# Mutations in a minibinder against Helicobacter RimP

The target is the ribosome maturation factor RimP from Helicobacter.

Target sequence: MLDKALEDELSALAIANGAKLYDASFVKEDGNLILRISFYKEGGVSLDFCTFMSNLISPLLDVKLADMENYYLEVSSPGIERILSTPNHFGLSKGERLSVKLLDKSIVEGILLSSDDKGFVIETKEGEKSFSYALCKKVKTAFDW

Starting binder sequence: NKLSYEERVEIITKRFRKEAKELGINEAYFARNPKSASKLLKRLEEKYGKDAKVLIMRFTFYDENGEEQILIGIFLLPSEEDLQ

This is the structural model for those sequences.
């Protein structure tokens, strides 16, 4: 988990550049420590934007994480088809097609209309349906390739 | 109908190779797993030094069997001198 103050600074930098911080965390992968940062930007996140943000945030990270062991910086969009795990993920995914897997393993698909701290609403072919987060096993965006 | 894993990888790599060329990025690599990505990163560090700027991007999607897949993009960024 990143320090709250650092997350707030990253979020502010994202907002200043027309994006929102989607997620930021340390991950160990194949023996490497990775600081994984993703940004949401309407219309998608370009290679140019990720390059710009990487250069913008590096000095902040050098200061704030000076005592950390070596790590790789990863800056990208959320996945093309991505798991939504927090209310923030839902808040940043309005208008996207979702695939909702319920605890009983049934699947419901629809367009995300709204979300709050307790749940979300999707538009399905049969109308609007509300779900609490507690009743969902897995929710992902479903890209139409 | 659902696209195969290979077709999805082709769509992603084609799009980002095109964007990389437009940005003057001459070395763009795509690894299908973290081990391959780690090897590429080590090779780039050996060839260009640890001061070389590398951007890592992660693409997550689901294949035709519903299984989660990743693709890891590794882009050697030009220096400010290269952009002038």
């Amino acid at each position: 988990m990143l320090d709250k103050a650092l997350e707030d600074e990253l979020s502010a930098l994202a907002i200043a550049n027309g994006a929102k911080l989607y997620d930021a965390s340390f991950v160990k992968e194949d023996g490497n420590l990775i600081l994984r940062i993703s940004f949401y930007k309407e219309g998608g996140v370009s290679l140019d934007f990720c390059t710009f943000m990487s250069n913008l945030i590096s000095p902040l990270l050098d200061v704030k994480l000076a005592d950390m062991e070596n790590y790789y910086l990863e800056v990208s969009s959320p996945g093309i088809e991505r798991i939504l795990s927090t209310p923030n993920h839902f808040g940043l995914s309005k208008g996207e097609r979702l695939s909702v897997k319920l605890l009983d393993k049934s699947i419901v698909e629809g367009i995300l209309l709204s979300s709050d701290d307790k749940g979300f609403v999707i538009e399905t072919k049969e109308g609007e349906k509300s779900f609490s987060y507690a009743l969902c096993k897995k929710v992902k965006t479903a890209f139409d390739w | 109908n659902k696209l195969s894993y290979e077709e999805r990888v082709e769509i992603i790599t084609k799009r980002f190779r095109k964007e990389a060329k437009e940005l003057g990025i001459n070395e763009a690599y795509f690894a299908r797993n973290p081990k391959s990505a780690s090897k590429l990163l080590k090779r780039l560090e050996e060839k260009y030094g640890k001061d070389a700027k590398v951007l890592i991007m992660r693409f997550t999607f689901y294949d035709e069997n519903g299984e989660e897949q990743i693709l890891i993009g590794i882009f050697l960024l030009p220096s400010e001198e290269d952009l002038q």

All the structures and binding outcomes described here come from a computational prediction, and none has been measured.

Mutant 1 is Y62F. On the binder's second strand, Tyr62 lies against target Glu81, Ile83 and Lys140, with a backbone hydrogen bond to Glu81. The mutation is predicted to boost binding and gives us the working design. Phe62 keeps the same partners, so the contacts do not explain the gain. Possibly the site suits an aromatic ring but offers the hydroxyl little in return for shedding water.

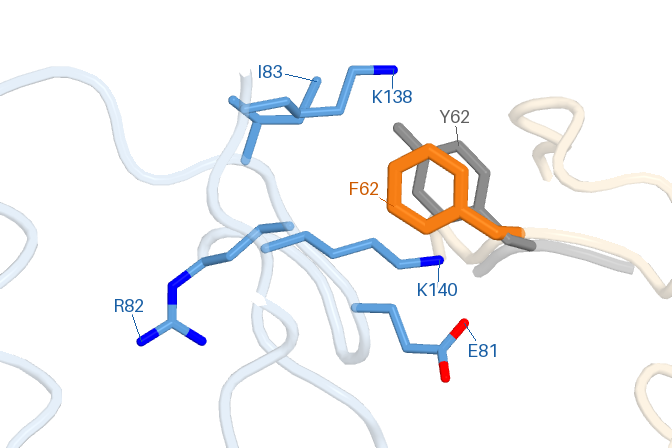
Y62F near target Glu81, Ile83 and Lys140, with the old side chain gray, the new one orange and target residues blue. Throughout, dashed lines are the polar contacts of just the one model drawn; the text follows the consensus of the predictions, so the two can differ.

Mutant 2 is R58D. Arg58, on the same strand, forms salt bridges with target Glu29 and Glu74, rests against the like-charged Arg36 and makes a backbone hydrogen bond to Ser76. The modelled interaction gets much weaker, and the mutation is dropped. Asp58 keeps none of these contacts and puts a negative charge beside target Glu74, probably turning attraction into repulsion.

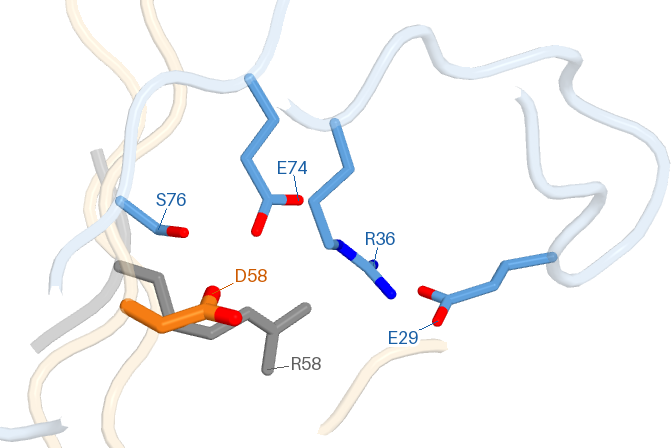
R58D with target Glu29, Arg36, Glu74 and Ser76.

Mutant 3 is L40I. Leu40 belongs to the binder's second helix and has no consistent contact with the target. Predicted binding is essentially unchanged, so leucine stays. Ile40 finds no partner either, and exchanging similar hydrophobic residues away from the interface seems to matter little.

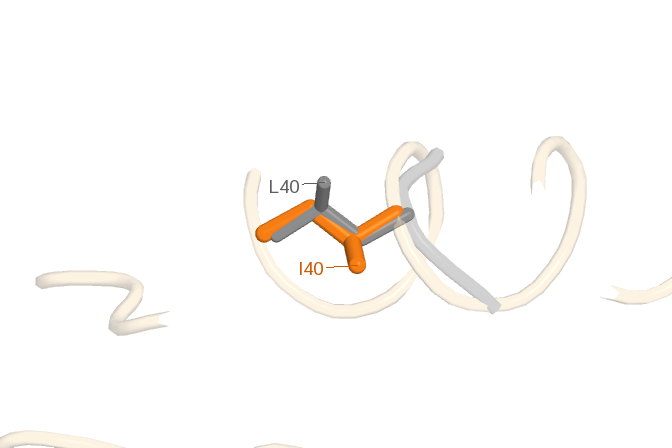
L40I, with no target residue near enough to draw.

Mutant 4 is I11V. In the working design, Ile11 on the first helix only grazes target Trp145. This mutant scores above the working design and replaces it. Val11 sits properly against the tryptophan, perhaps because the shorter side chain lets the ring settle closer. Elsewhere, binder Lys35 picks up target Asp30, while binder Ile25 leaves target Leu47.

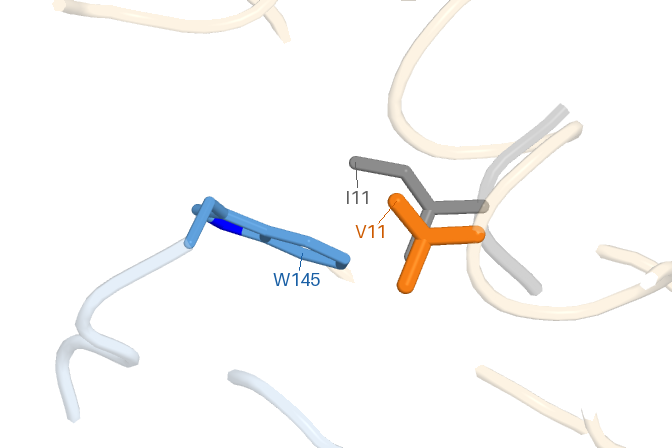
I11V beside target Trp145.

Mutant 5 is E19W+S38Y+R58K. Glu19, on the binder's first helix, hydrogen bonds to the backbone of target Leu47, and Ser38, on the second, to target Asp30 and Asn32. Binder Arg58 pairs with target Glu29. The combination is predicted to diminish binding greatly and is set aside. Trp19 touches target Ser46 and Leu47 without the hydrogen bond, Tyr38 spreads over target Glu29, Asp30, Asn32, Ile34 and Tyr72, and Lys58 loses the salt bridge. The added surface apparently cannot make up for the lost polar contacts, though no one mutation can be blamed.

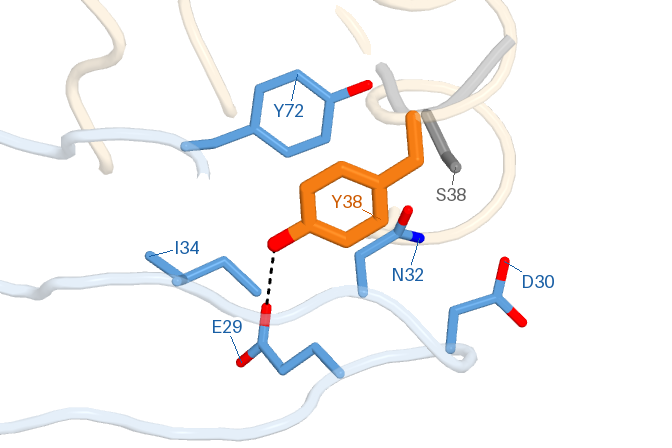
S38Y among target Glu29, Asp30, Asn32, Ile34 and Tyr72.

Mutant 6 is R58W. Besides its salt bridge to target Glu29, binder Arg58 lies along target Arg36 and Glu74. The mutant scores far below the working design, which keeps its arginine. The prediction gives no reliable bound arrangement, so there are no new contacts to interpret. A bulky, neutral ring is presumably a poor substitute for a flexible cation between acidic residues.

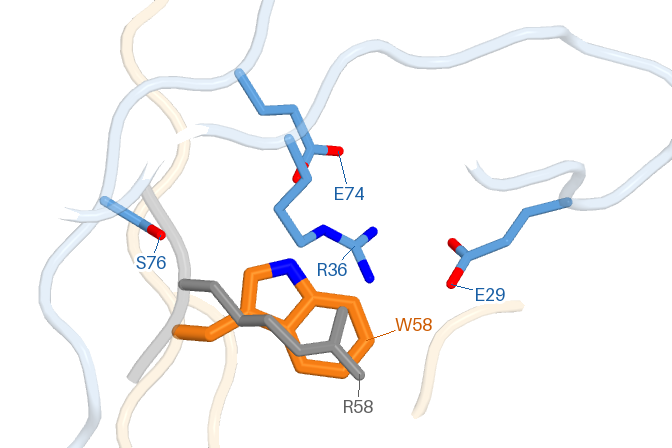
R58W with target Glu29, Arg36, Glu74 and Ser76.

Mutant 7 is L23W. Leu23, on the binder's first helix, leans on target Leu47 and Asp48. The modelled interaction gets weaker, and leucine is retained. Trp23 keeps those neighbours, reaches target Thr51 and hydrogen bonds to Asp48, so the contacts offer no explanation. The large ring may be awkward to accommodate against this target helix.

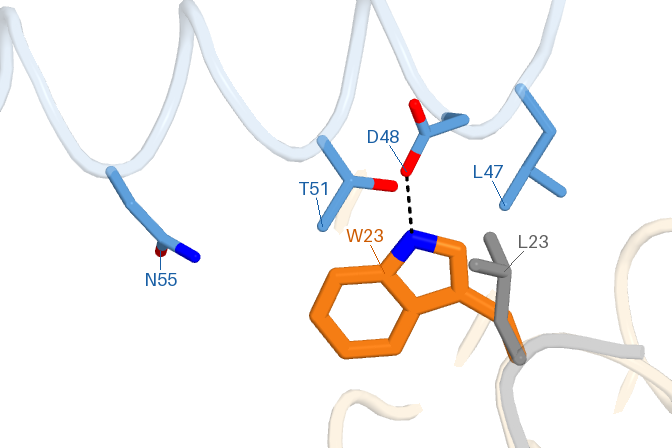
L23W against target Leu47, Asp48, Thr51 and Asn55.

Mutant 8 is L23H+I56G+G66E. Binder Leu23 covers target Leu47 and Asp48. Ile56, on the second strand, rests on target Tyr72 and Glu74, and Gly66, on the third, brushes target Lys140. Predicted binding falls sharply, and none of the mutations is kept. His23 hydrogen bonds to target Asp48 but leaves Leu47, and Glu66 forms a salt bridge with target Lys138. Gly56 still pairs with the target backbone but has no side chain to bury. Lost hydrophobic contact and a floppier strand are plausible causes, though their effects cannot be separated.

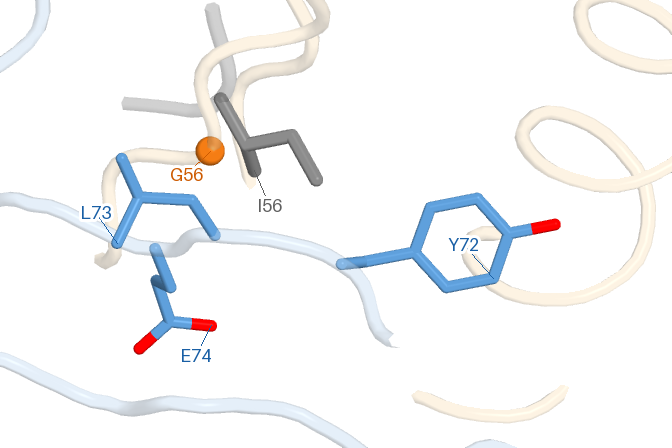
I56G next to target Tyr72, Leu73 and Glu74.

Mutant 9 is K35E+E45N+T60E. From the binder's second helix, Lys35 touches target Asp30 and Glu45 hydrogen bonds to target Tyr72. Thr60, on the second strand, pairs backbone to backbone with target Ile80 and Glu81. The mutant scores far below the working design and is discarded. Glu35 hardly reaches Asp30, Asn45 lets go of Tyr72, and Glu60 loses the pairing with Ile80. Placing new carboxylates near target Asp30 and Glu81 may add repulsion to these losses.

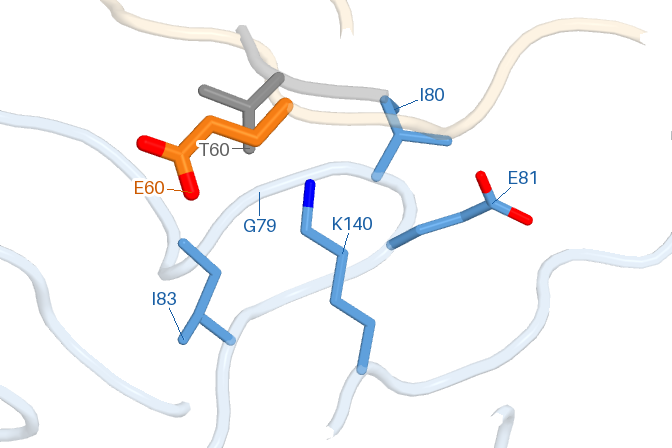
T60E with target Gly79, Ile80, Glu81, Ile83 and Lys140.

Mutant 10 is I56Y+R58K+F62D, all on the binder's second strand. Ile56 pairs with the backbone of target Val75, Arg58 engages target Glu29, Glu74 and Ser76, and Phe62 sits against target Glu81, Arg82, Ile83 and Lys140. The modelled interaction gets far weaker, leaving the working design as it is. Tyr56 hydrogen bonds to target Glu29 but loses the backbone pairing, while Lys58 keeps the salt bridge and gives up Glu74 and Ser76. Asp62 bridges to target Lys138 and Lys140, yet lies near the like-charged Glu81. The new ion pairs seem a poor trade for a well-seated strand.

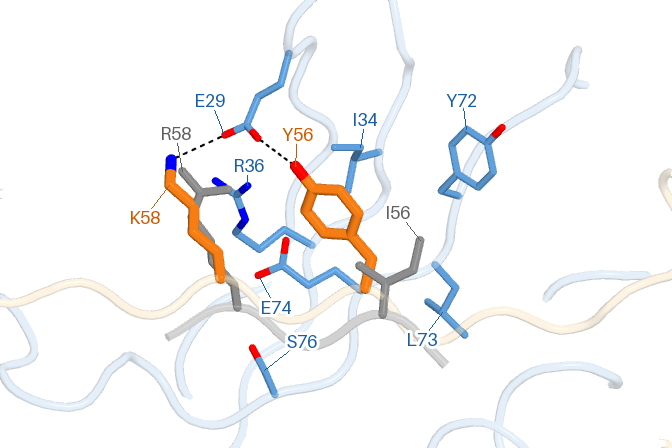
I56Y+R58K with target Glu29, Ile34, Arg36, Tyr72, Glu74 and Ser76.

Mutant 11 is L23K+S38T+T60R. Binder Leu23 touches target Leu47 and Asp48, Ser38 bonds to target Asp30 and Asn32, and Thr60 pairs with target Ile80 and Glu81. Together the mutations are predicted to diminish binding, and they go no further. Thr38 preserves the serine's hydrogen bonds. Lys23 trades Leu47 for a salt bridge with Asp48, and Arg60 holds the backbone pairing but approaches target Arg36. Either the lost nonpolar contact or the neighbouring positive charges could be responsible.

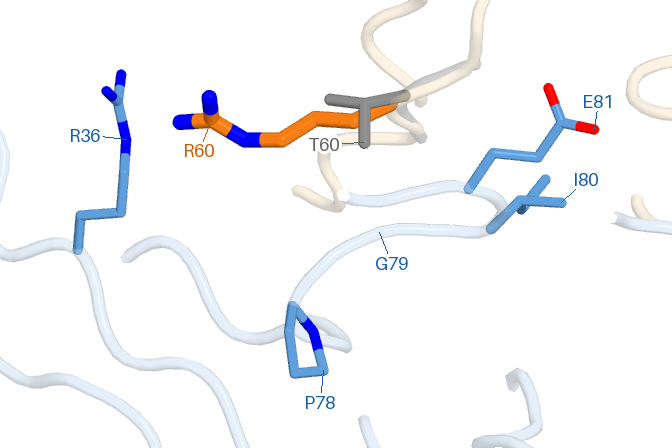
T60R near target Arg36, Pro78, Gly79, Ile80 and Glu81.

Mutant 12 is F62Y. It restores the starting residue where binder Phe62 meets target Glu81, Arg82, Ile83 and Lys140. The result scores far below the working design, so phenylalanine stays. Tyr62 holds on to Glu81 and Ile83 but comes away from Arg82 and Lys140. The direction agrees with mutant 1 and suggests that the hydroxyl hinders the ring from seating well.

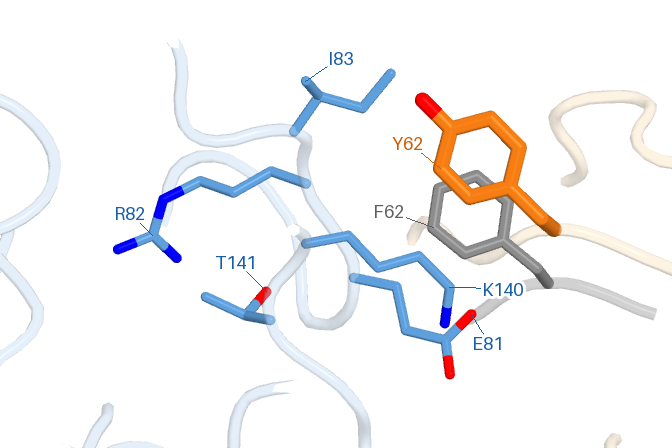
F62Y with target Glu81, Arg82, Ile83, Lys140 and Thr141.

Mutant 13 is R8M+V11I+P34R. On the binder's first helix, Arg8 and Val11 both contact target Trp145, and Arg8 also forms a salt bridge with target Glu81. Pro34, on the second helix, touches target Glu29. The set is predicted to diminish binding severely and is rejected. Met8 and Ile11 stay on the tryptophan, but the bridge to Glu81 is gone, while Arg34 gains one with Glu29. Losing the charge at position 8 may be costly, as may removing a proline that could shape the local backbone.

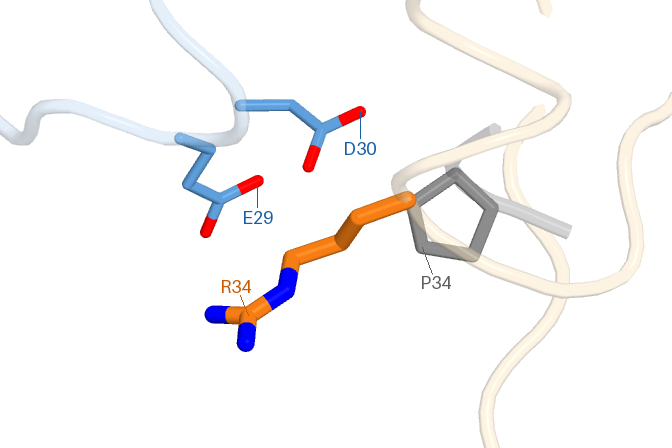
P34R beside target Glu29 and Asp30.

Mutant 14 is R8D+S38R+I56L. Binder Arg8 engages target Glu81 and Trp145, Ser38 bonds to target Asp30 and Asn32, and Ile56 lies on target Tyr72 and Glu74. The modelled interaction gets weaker, and the working design stands. Asp8 has no lasting partner, binder Leu3 and Val11 slip off Trp145, and Arg38 touches Asp30 without the serine's hydrogen bonds. Leu56 keeps the old contacts and adds target Ile34 and Leu73, which makes the other two mutations the likelier causes.

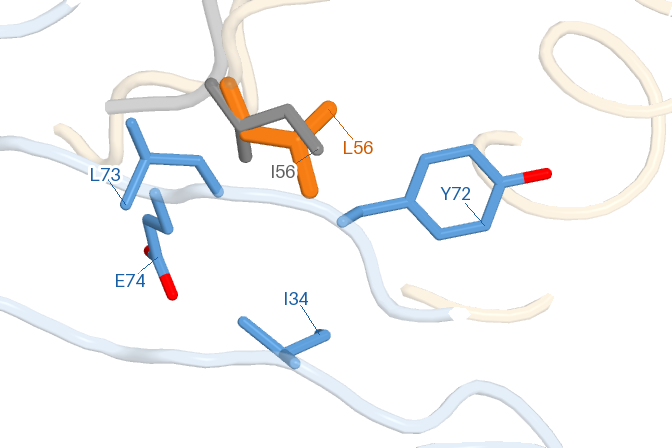
I56L among target Ile34, Tyr72, Leu73 and Glu74.

Mutant 15 is F62I. It puts a branched aliphatic side chain where the binder's ring lies against target Glu81, Arg82, Ile83 and Lys140. Predicted binding drops steeply, and Phe62 remains. Ile62 keeps the backbone hydrogen bond but, like tyrosine in mutant 12, loses Arg82 and Lys140. Hydrophobicity alone seems insufficient here, and the reach and flat shape of the phenyl ring probably matter too.

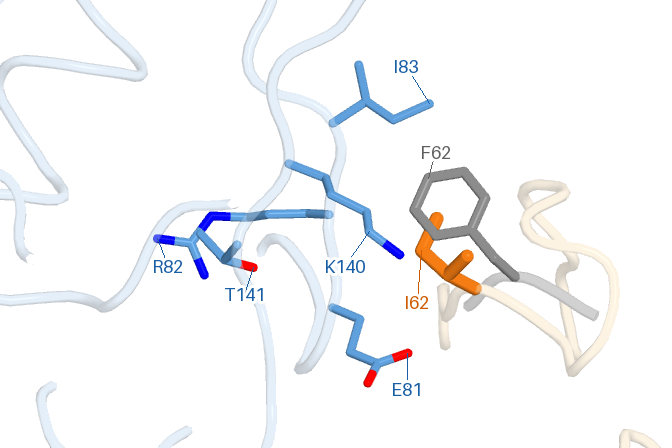
F62I with target Glu81, Arg82, Ile83, Lys140 and Thr141.

Mutant 16 is E19I. Binder Glu19 rests against target Leu47 and hydrogen bonds to its backbone. This mutant scores far below the working design and is not taken forward. Ile19 still touches Leu47 but cannot make the hydrogen bond. Leu47 lies at the start of a target helix, where backbone amides are typically exposed, so the glutamate probably serves as a cap. That would also fit the result with tryptophan in mutant 5.

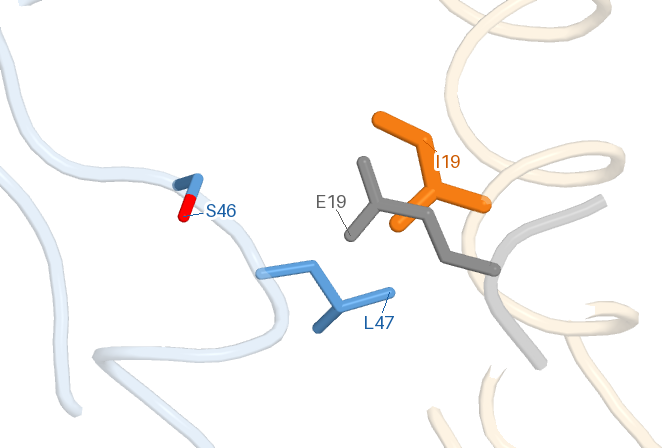
E19I beside target Ser46 and Leu47.

Mutant 17 is T60E, this time alone. Binder Thr60 pairs with the backbone of target Ile80 and Glu81, and its hydroxyl also bonds to the Glu81 backbone. The modelled interaction gets much weaker, so threonine is kept. Glu60 only skims target Glu81, Lys138 and Lys140, and binder Arg58 and Phe62 lose their backbone hydrogen bonds as well. The mutation appears to loosen this whole stretch of strand, and it could account for much of the loss in mutant 9.

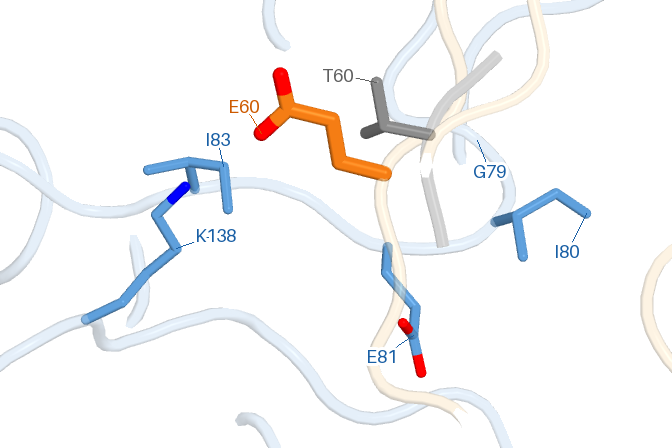
T60E with target Gly79, Ile80, Glu81, Ile83 and Lys138.

Mutant 18 is R8K+V11I+V54I. Binder Arg8 bridges to target Glu81 and joins Val11 against target Trp145, while Val54, on the second strand, has no regular target partner. The combination is predicted to boost binding and becomes the working design. Lys8 preserves the salt bridge, Lys8 and Ile11 both lie on Trp145, and Ile54 just reaches target Tyr72 and Leu73. New backbone hydrogen bonds link binder Ile56 to target Leu73 and binder Gly66 to target Lys140. The strands may be better seated, but no single mutation can take the credit. The return of Ile11 does suggest that valine is not essential there.

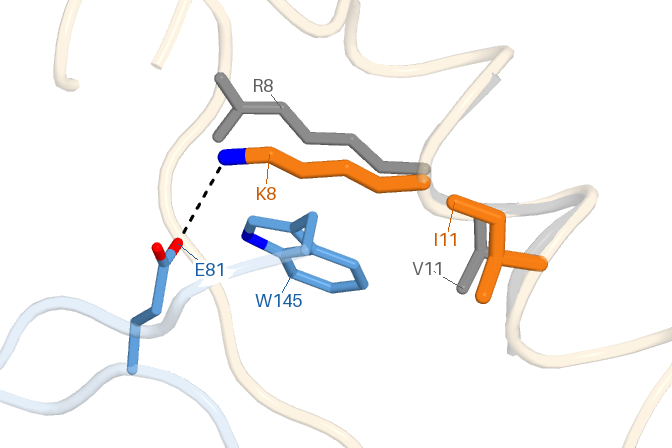
R8K+V11I with target Glu81 and Trp145.

Mutant 18 is the best design of the series. It differs from the starting binder by R8K+V54I+Y62F, scores far above it, and has a confidently predicted interface.

Final binder sequence: NKLSYEEKVEIITKRFRKEAKELGINEAYFARNPKSASKLLKRLEEKYGKDAKILIMRFTFFDENGEEQILIGIFLLPSEEDLQ

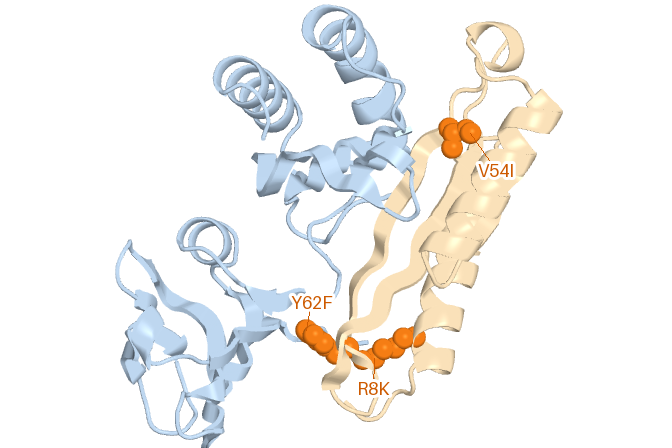
The final complex, with the target pale blue, the binder pale orange and the side chains that differ from the start as orange spheres.

The predictions favor a binder whose second strand pairs with the target backbone, at target Leu73 and Val75 through position 56 and at target Ile80 and Glu81 through position 60. Along that strand, the clearest preferences are arginine at 58, facing target Glu29 and Glu74, threonine at 60, and phenylalanine at 62, where both tyrosine and isoleucine fall short. An aliphatic side chain at 56 also looks suitable, although that position changes only in combinations.

On the binder's first helix, the predictions favor glutamate at 19 to bond to the backbone of target Leu47, with leucine at 23 against the same residue. Less directly, they point to lysine or arginine at 8 for target Glu81, valine or isoleucine at 11 for target Trp145, and, on the second helix, a small hydroxyl side chain at 38 for target Asp30 and Asn32.

The changes to avoid are acids at binder positions 58 and 60, tryptophan at 23 or 58, a nonpolar residue at 19, and anything that disturbs the strand pairing. In these models, extra surface or a new salt bridge does not rescue a design that gives up its existing hydrogen bonds and close packing.